Engineer: A leucine in a target loop lies against the binder's first helix. What are these proteins?

Analyst: The target is a helix-turn-helix protein from Bacteroidota, possibly one domain of it, and the partner is a 79-residue minibinder. Every structure and binding outcome here is computed, not measured.

Engineer: The target sequence is: MENNHLNSPKVIVHKRQIKGTVFQVQMKRVFAAFYKQPKTMLMVSFETGILRANICRYVAEWEKENCIKVVRKGICLISKHRAGFYTTNPQLFPAIVKPSNTVKL

The starting binder is: MSRRRASAEERRLARRFIARNYEQYGAEFADYAPPDETAAVMRELRRIARSLRTIDEVLAWDRRASGMVEEFEDRYKDQ

Predicted complex (target, then binder):
Amino acid sequence: MENNHLNSPKVIVHKRQIKGTVFQVQMKRVFAAFYKQPKTMLMVSFETGILRANICRYVAEWEKENCIKVVRKGICLISKHRAGFYTTNPQLFPAIVKPSNTVKL
Amino acid sequence: MSRRRASAEERRLARRFIARNYEQYGAEFADYAPPDETAAVMRELRRIARSLRTIDEVLAWDRRASGMVEEFEDRYKDQ
Repeated sequence: MENNHLNSPKVIVHKRQIKGTVFQVQMKRVFAAFYKQPKTMLMVSFETGILRANICRYVAEWEKENCIKVVRKGICLISKHRAGFYTTNPQLFPAIVKPSNTVKL
Repeated sequence: MSRRRASAEERRLARRFIARNYEQYGAEFADYAPPDETAAVMRELRRIARSLRTIDEVLAWDRRASGMVEEFEDRYKDQ
């Protein structure tokens, strides 16, 4: 590789189009993993094989859209450190406004 | 060096994590960087990975690798 011009823009654009499809597949897999039961991002990384850094990006985007929540903090069994356990299942989202109003008819 | 000993199970998990993530980082760097820079970074990541034993060390390695991807992404995606 002697010159930047031939290696940069065209190759990168092609790879980004393919990469976009890969991200969509990964996002679906990660979303489903958090839906099944609350998990740390590291647990999902081990379960899916997807980079924890990518999972962090997806979680950050979903947090902006209120599609994912931390249900508890606890010890991650893989890292042995305290971490958030996330869910994408709205039925498990923490009640933040009305803890006394749990029954609605 | 005050280095915590890892159990056999922790070493197994660390090796699996390294192997899976190393492959994916290769693809990530190649998306943003020229082949010669990608090869250099991957050689360095592999060299570091050989000495890692604990999950904590592997997580630090992983944070370093992901940070380098972000740097390459910023450097090359708009240029």

How do they meet?

Analyst: Binder helix 1 covers that leucine, L51, along with target F46 and K19, while helix 3 reaches L42 and I78. Each trial is compared with the reference, the best design so far.

Engineer: What do Q24->E in helix 1 and E70->Q in helix 3 do?

Analyst: They are predicted to destabilize the complex severely. Q24 rests on target L51 and hydrogen-bonds to the G49 backbone, while E70 only grazes R57. Glutamate loses the amide's hydrogen-bond donor, a possible cause, but the variant has no reliable pose to inspect.

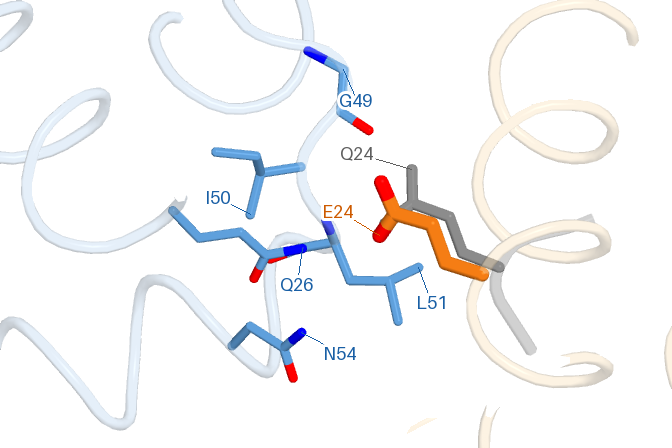
Q24->E, laid onto the earlier pose near target G49 and L51, with the old side chain gray, the new orange and target residues blue. In every panel, a dashed line is a polar contact in that particular model; the text counts only contacts that most of the models share.

Engineer: And I55->L with E73->I, both in helix 3?

Analyst: Predicted affinity falls. Leucine keeps the contact with target I78, but I73 loses glutamate's faint contacts with R16 and R57. Removing an acid near arginines may cost something, though the replacements aren't separated.

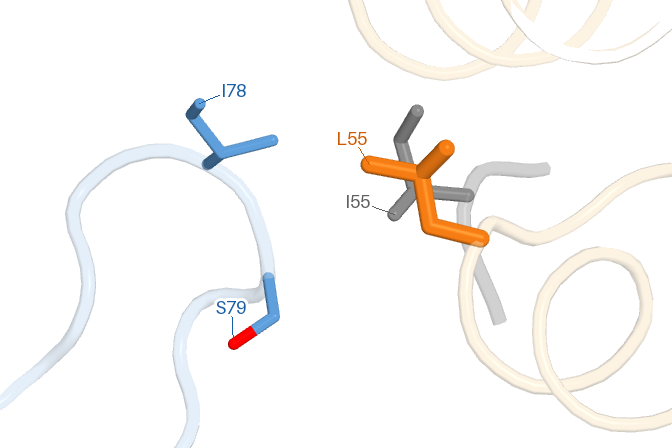
I55->L beside target I78 and S79.

Engineer: What about D31->F in helix 1?

Analyst: It is predicted to strengthen binding and becomes the reference. Aspartate forms a salt bridge with target K19; phenylalanine gives that up but still lies against the lysine. Its ring probably suits the long hydrocarbon stem of K19.

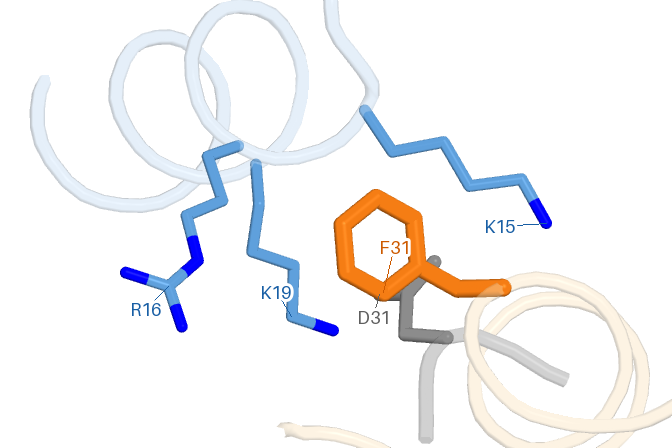
D31->F near target K15, R16 and K19.

Engineer: How do E28->S and S66->M fare?

Analyst: The pair ranks far lower. Binder E28 pairs with target K19 and touches L51, whereas serine hardly reaches K19. In helix 3, methionine sits more firmly on A53 than serine does. Shortening residue 28 plausibly leaves a gap that this cannot offset.

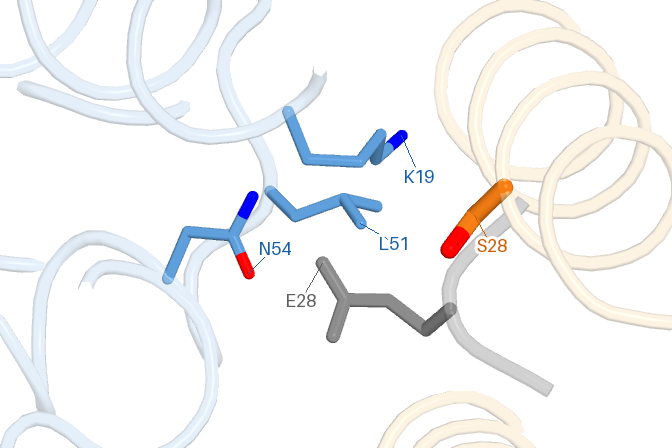
E28->S near target K19, L51 and N54.

Engineer: Suppose helix 1 takes N21->R and Y32->F.

Analyst: That is predicted to be very harmful. N21 lies on target L51, and Y32 brushes K19. Arginine adds bulk and charge beside a hydrophobic residue, and phenylalanine removes a hydroxyl, but without a dependable pose neither can be singled out.

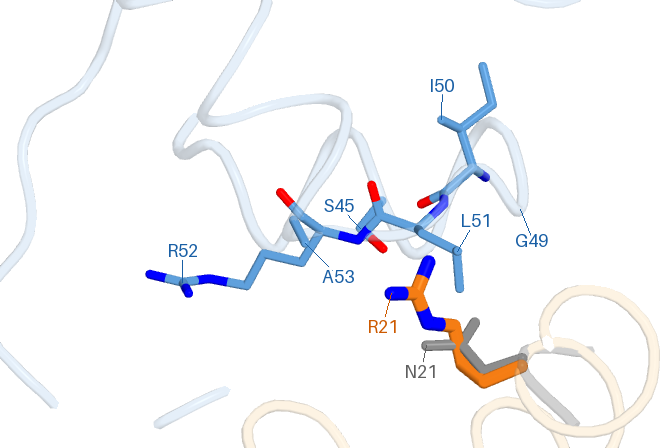
N21->R, laid onto the earlier pose near target S45, G49 and L51.

Engineer: What happens with E28->Q and, in helix 3, V69->L?

Analyst: Predicted affinity rises, and both enter the reference. Q28 trades the K19 salt bridge for packing on target F23 and a hydrogen bond to N54, while L69 newly skims L51. Binder Q24 switches its hydrogen bonding from the loop backbone to Q26, F31 gains target V22, and the A30 backbone bonds to K15. A neutral amide may seat the helix better, though leucine could share the credit.

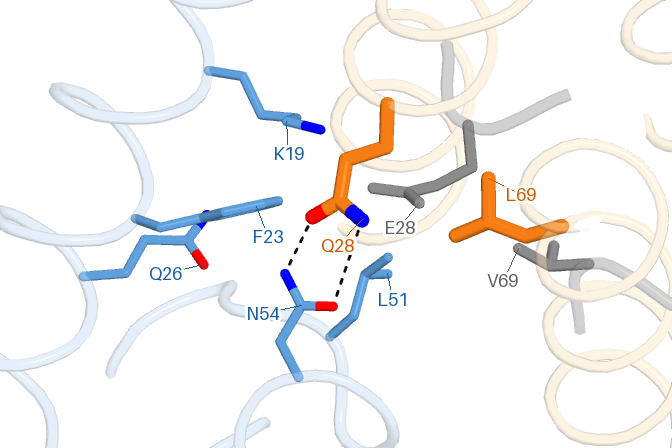
E28->Q and V69->L near target F23, L51 and N54.

Engineer: What of N21->L with A30->S, both in helix 1?

Analyst: The ranking hardly moves, so neither is kept. Where asparagine rests on target L51, leucine lightly touches S45, G49 and L51. Serine preserves the bond to K15, which uses the binder's backbone.

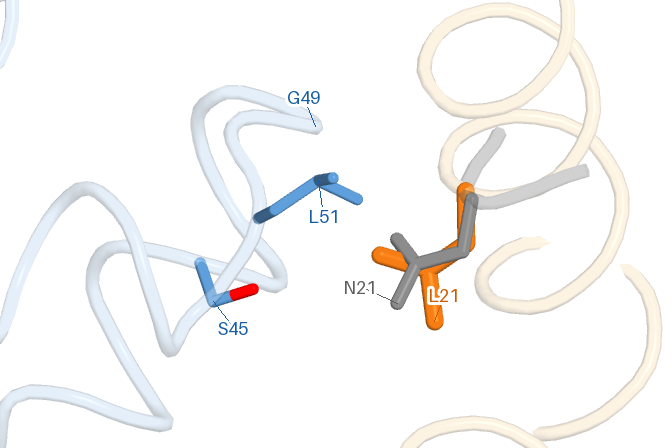
N21->L near target S45, G49 and L51.

Engineer: And Y32->R alone?

Analyst: It is predicted to weaken binding sharply. Tyrosine lies on target K19, whereas arginine ends up near the positive R57. The Q28 bond to N54, the A30 bond to K15 and the F31 contact with F23 all disappear. Repulsion and the missing ring probably unsettle this whole stretch.

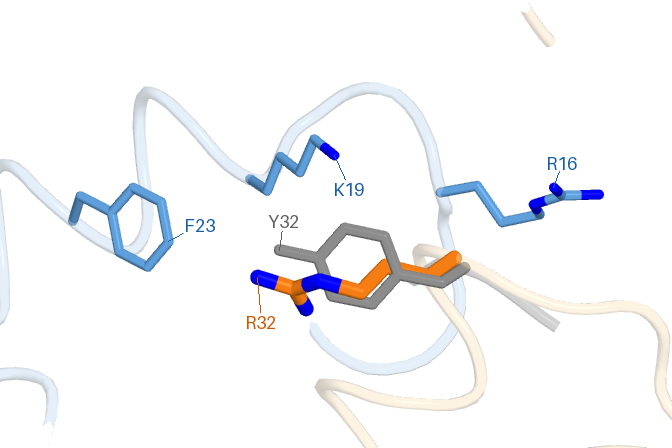
Y32->R near target R16, K19 and F23.

Engineer: How about F17->H and A27->E in helix 1?

Analyst: They are predicted to be harmless, and the reference stands. Phenylalanine covers target L42 and F46; the smaller, more polar histidine covers S45 and F46. E27 reaches V22, a contact alanine lacks, with no net benefit.

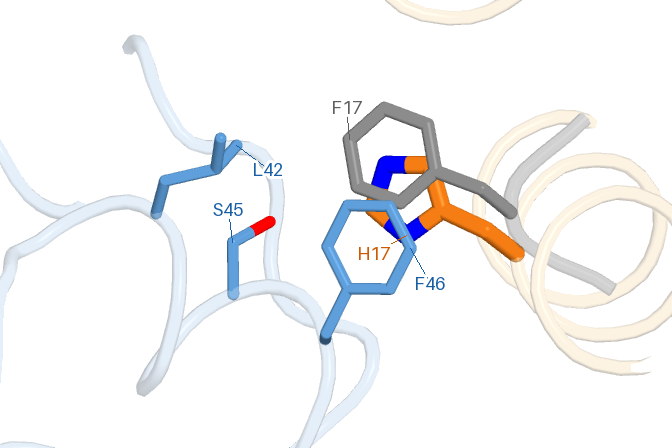
F17->H beside target L42, S45 and F46.

Engineer: Does D36->G in helix 2 matter?

Analyst: Predicted affinity is essentially unchanged, and it isn't kept. Neither residue holds a lasting contact with the target.

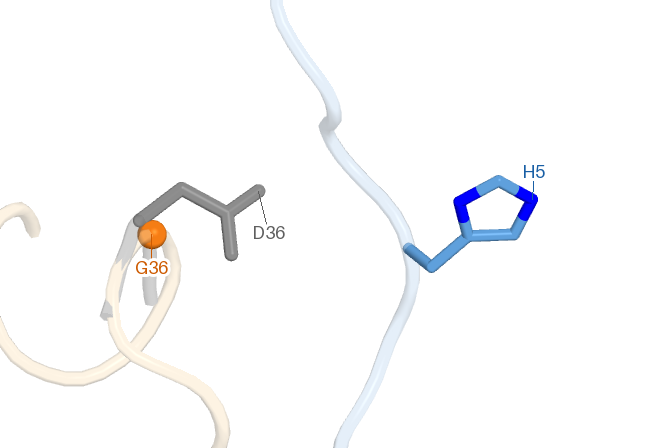
D36->G with target H5.

Engineer: What if F17->H and N21->L come together?

Analyst: They are predicted to stabilize the complex, and both join the reference. H17 again meets target S45 and F46, and L21 settles on L51, a natural hydrophobic match. Binder R20 gains a hydrogen bond to the E47 backbone, despite nearing the positive R29. Sitting a helical turn apart, the replacements may cooperate, or their earlier partners may have masked a benefit.

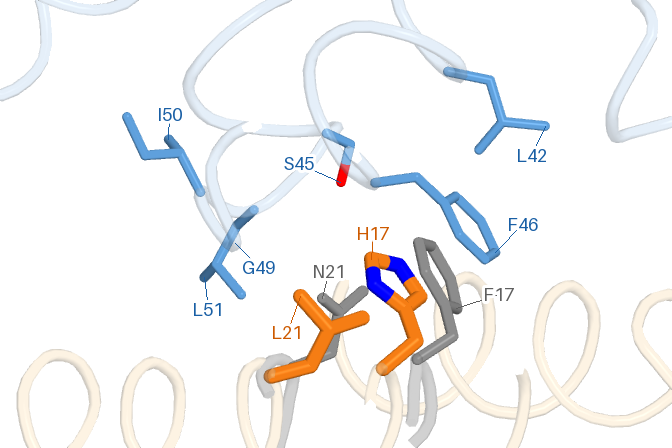
F17->H and N21->L near target S45, F46 and L51.

Engineer: What comes of Q24->M with Q28->R?

Analyst: Predicted affinity drops steeply. Both glutamines touch target L51, with Q24 bonding to Q26 and Q28 to N54. Methionine cannot match that hydrogen bonding, and arginine brings positive charge to a basic surface. These remain inferences, since no convincing pose emerges.

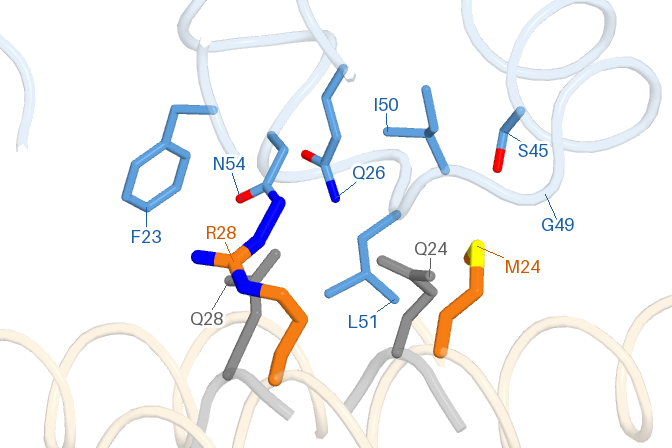
Q24->M and Q28->R near target F23, Q26, L51 and N54.

Engineer: And H17->E with D62->Y in helix 3?

Analyst: This variant ranks much lower. H17 lies on target S45 and F46, and D62 just reaches R52. Losing the ring at 17 or crowding position 62 could be responsible, but the pose is too uncertain to say.

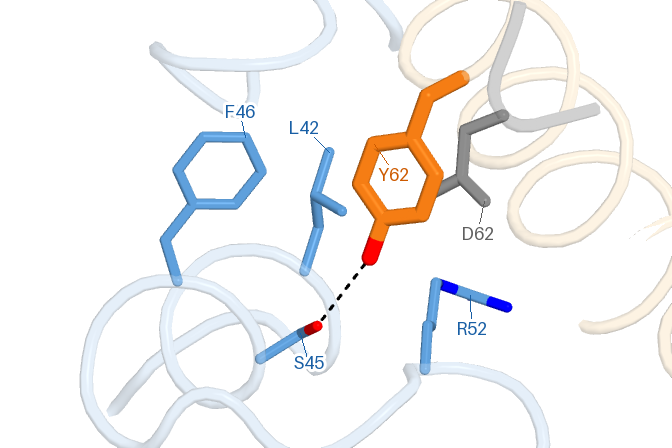
D62->Y near target L42, S45, F46 and R52.

Engineer: What about R20->A, with E37->Y in helix 2?

Analyst: The pair is predicted to be neutral and isn't adopted. R20 hydrogen-bonds to the backbone of target F46, E47 and T48, while alanine merely grazes G49. Y37 loses a faint contact with H5. Relieving repulsion from R29 may offset the lost bonds.

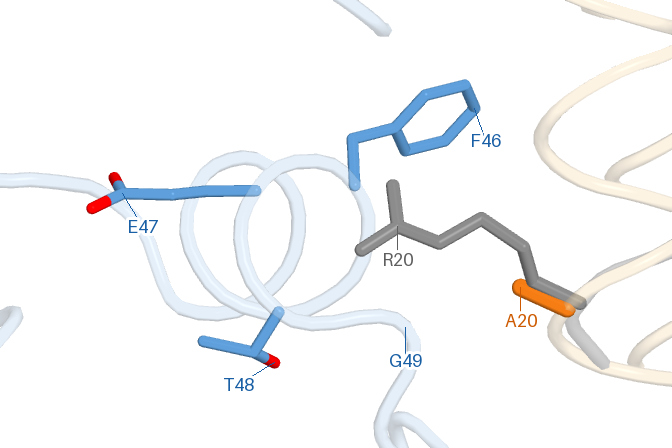
R20->A beside target F46, E47, T48 and G49.

Engineer: How do H17->N and Q79->E, at the binder's C-terminus, compare?

Analyst: They are predicted to weaken binding greatly. N17 keeps target F46 but loses S45. E79 retains the backbone bond to R16 but leaves I12. Each gives up packing, so either could contribute.

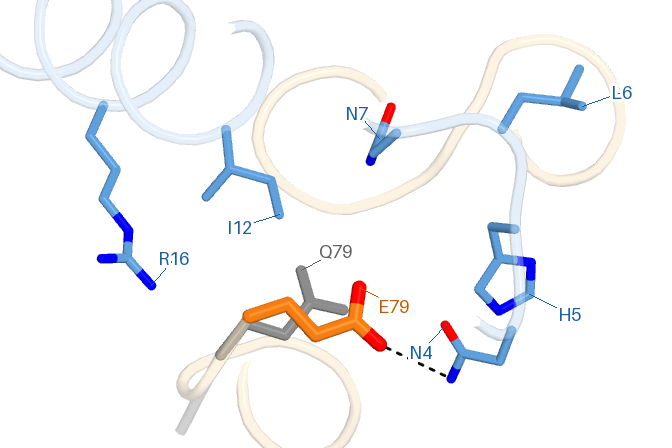
Q79->E near target I12 and R16.

Engineer: And A30->E, with P34->L in the loop after helix 1?

Analyst: Predicted binding stays about level, so neither is retained. E30 keeps the backbone bond to target K15. Residue 34 moves from H5 to L6 and N7, while binder I55 loses I78, apparently an even trade.

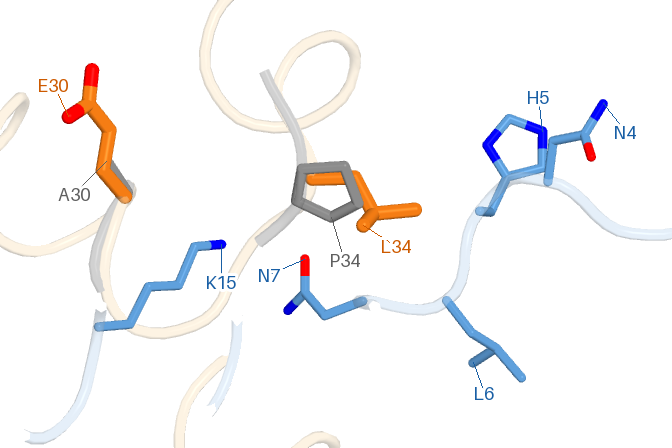
A30->E and P34->L near target H5, L6, N7 and K15.

Engineer: Which design is best overall?

Analyst: The one carrying F17->H, N21->L, E28->Q, D31->F and V69->L. It ranks far higher than the start, with a confidently predicted interface.

Its sequence is: MSRRRASAEERRLARRHIARLYEQYGAQFAFYAPPDETAAVMRELRRIARSLRTIDEVLAWDRRASGMLEEFEDRYKDQ

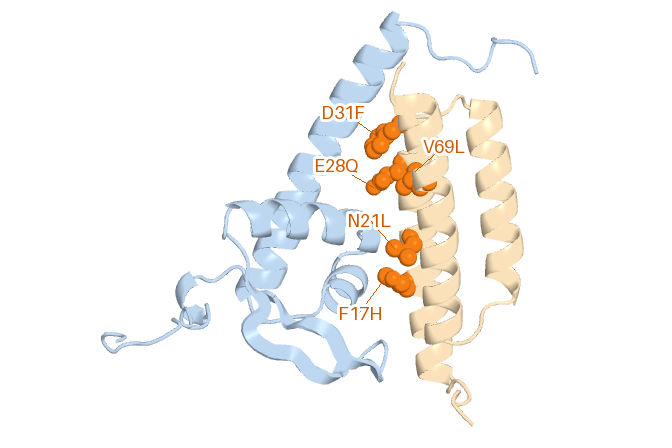
The final complex, with the target pale blue, the binder pale orange and side chains that differ from the start as orange spheres.

Engineer: So what does this target want?

Analyst: The predictions favor a first helix that mixes hydrophobic packing with neutral hydrogen bonding. Binder L21 and Y25 cover target L51, flanked by glutamines at 24 and 28 that bond to Q26 and N54. Aromatic residues suit 31 and 32, against K19, with F31 also on V22 and F23. A ring at 17 joins L13 on target F46. From helix 3, hydrophobic I55 and L59 cover I78 and L42, and E73 pairs with R57, while binder Q79 rests on I12.

Positions 20, 30 and 36 look tolerant. The clearest thing to avoid is arginine at 32. Replacing Q24, putting arginine at 21 or 28, shortening 28 and removing the ring at 17 also look risky, though that evidence comes entirely from paired replacements.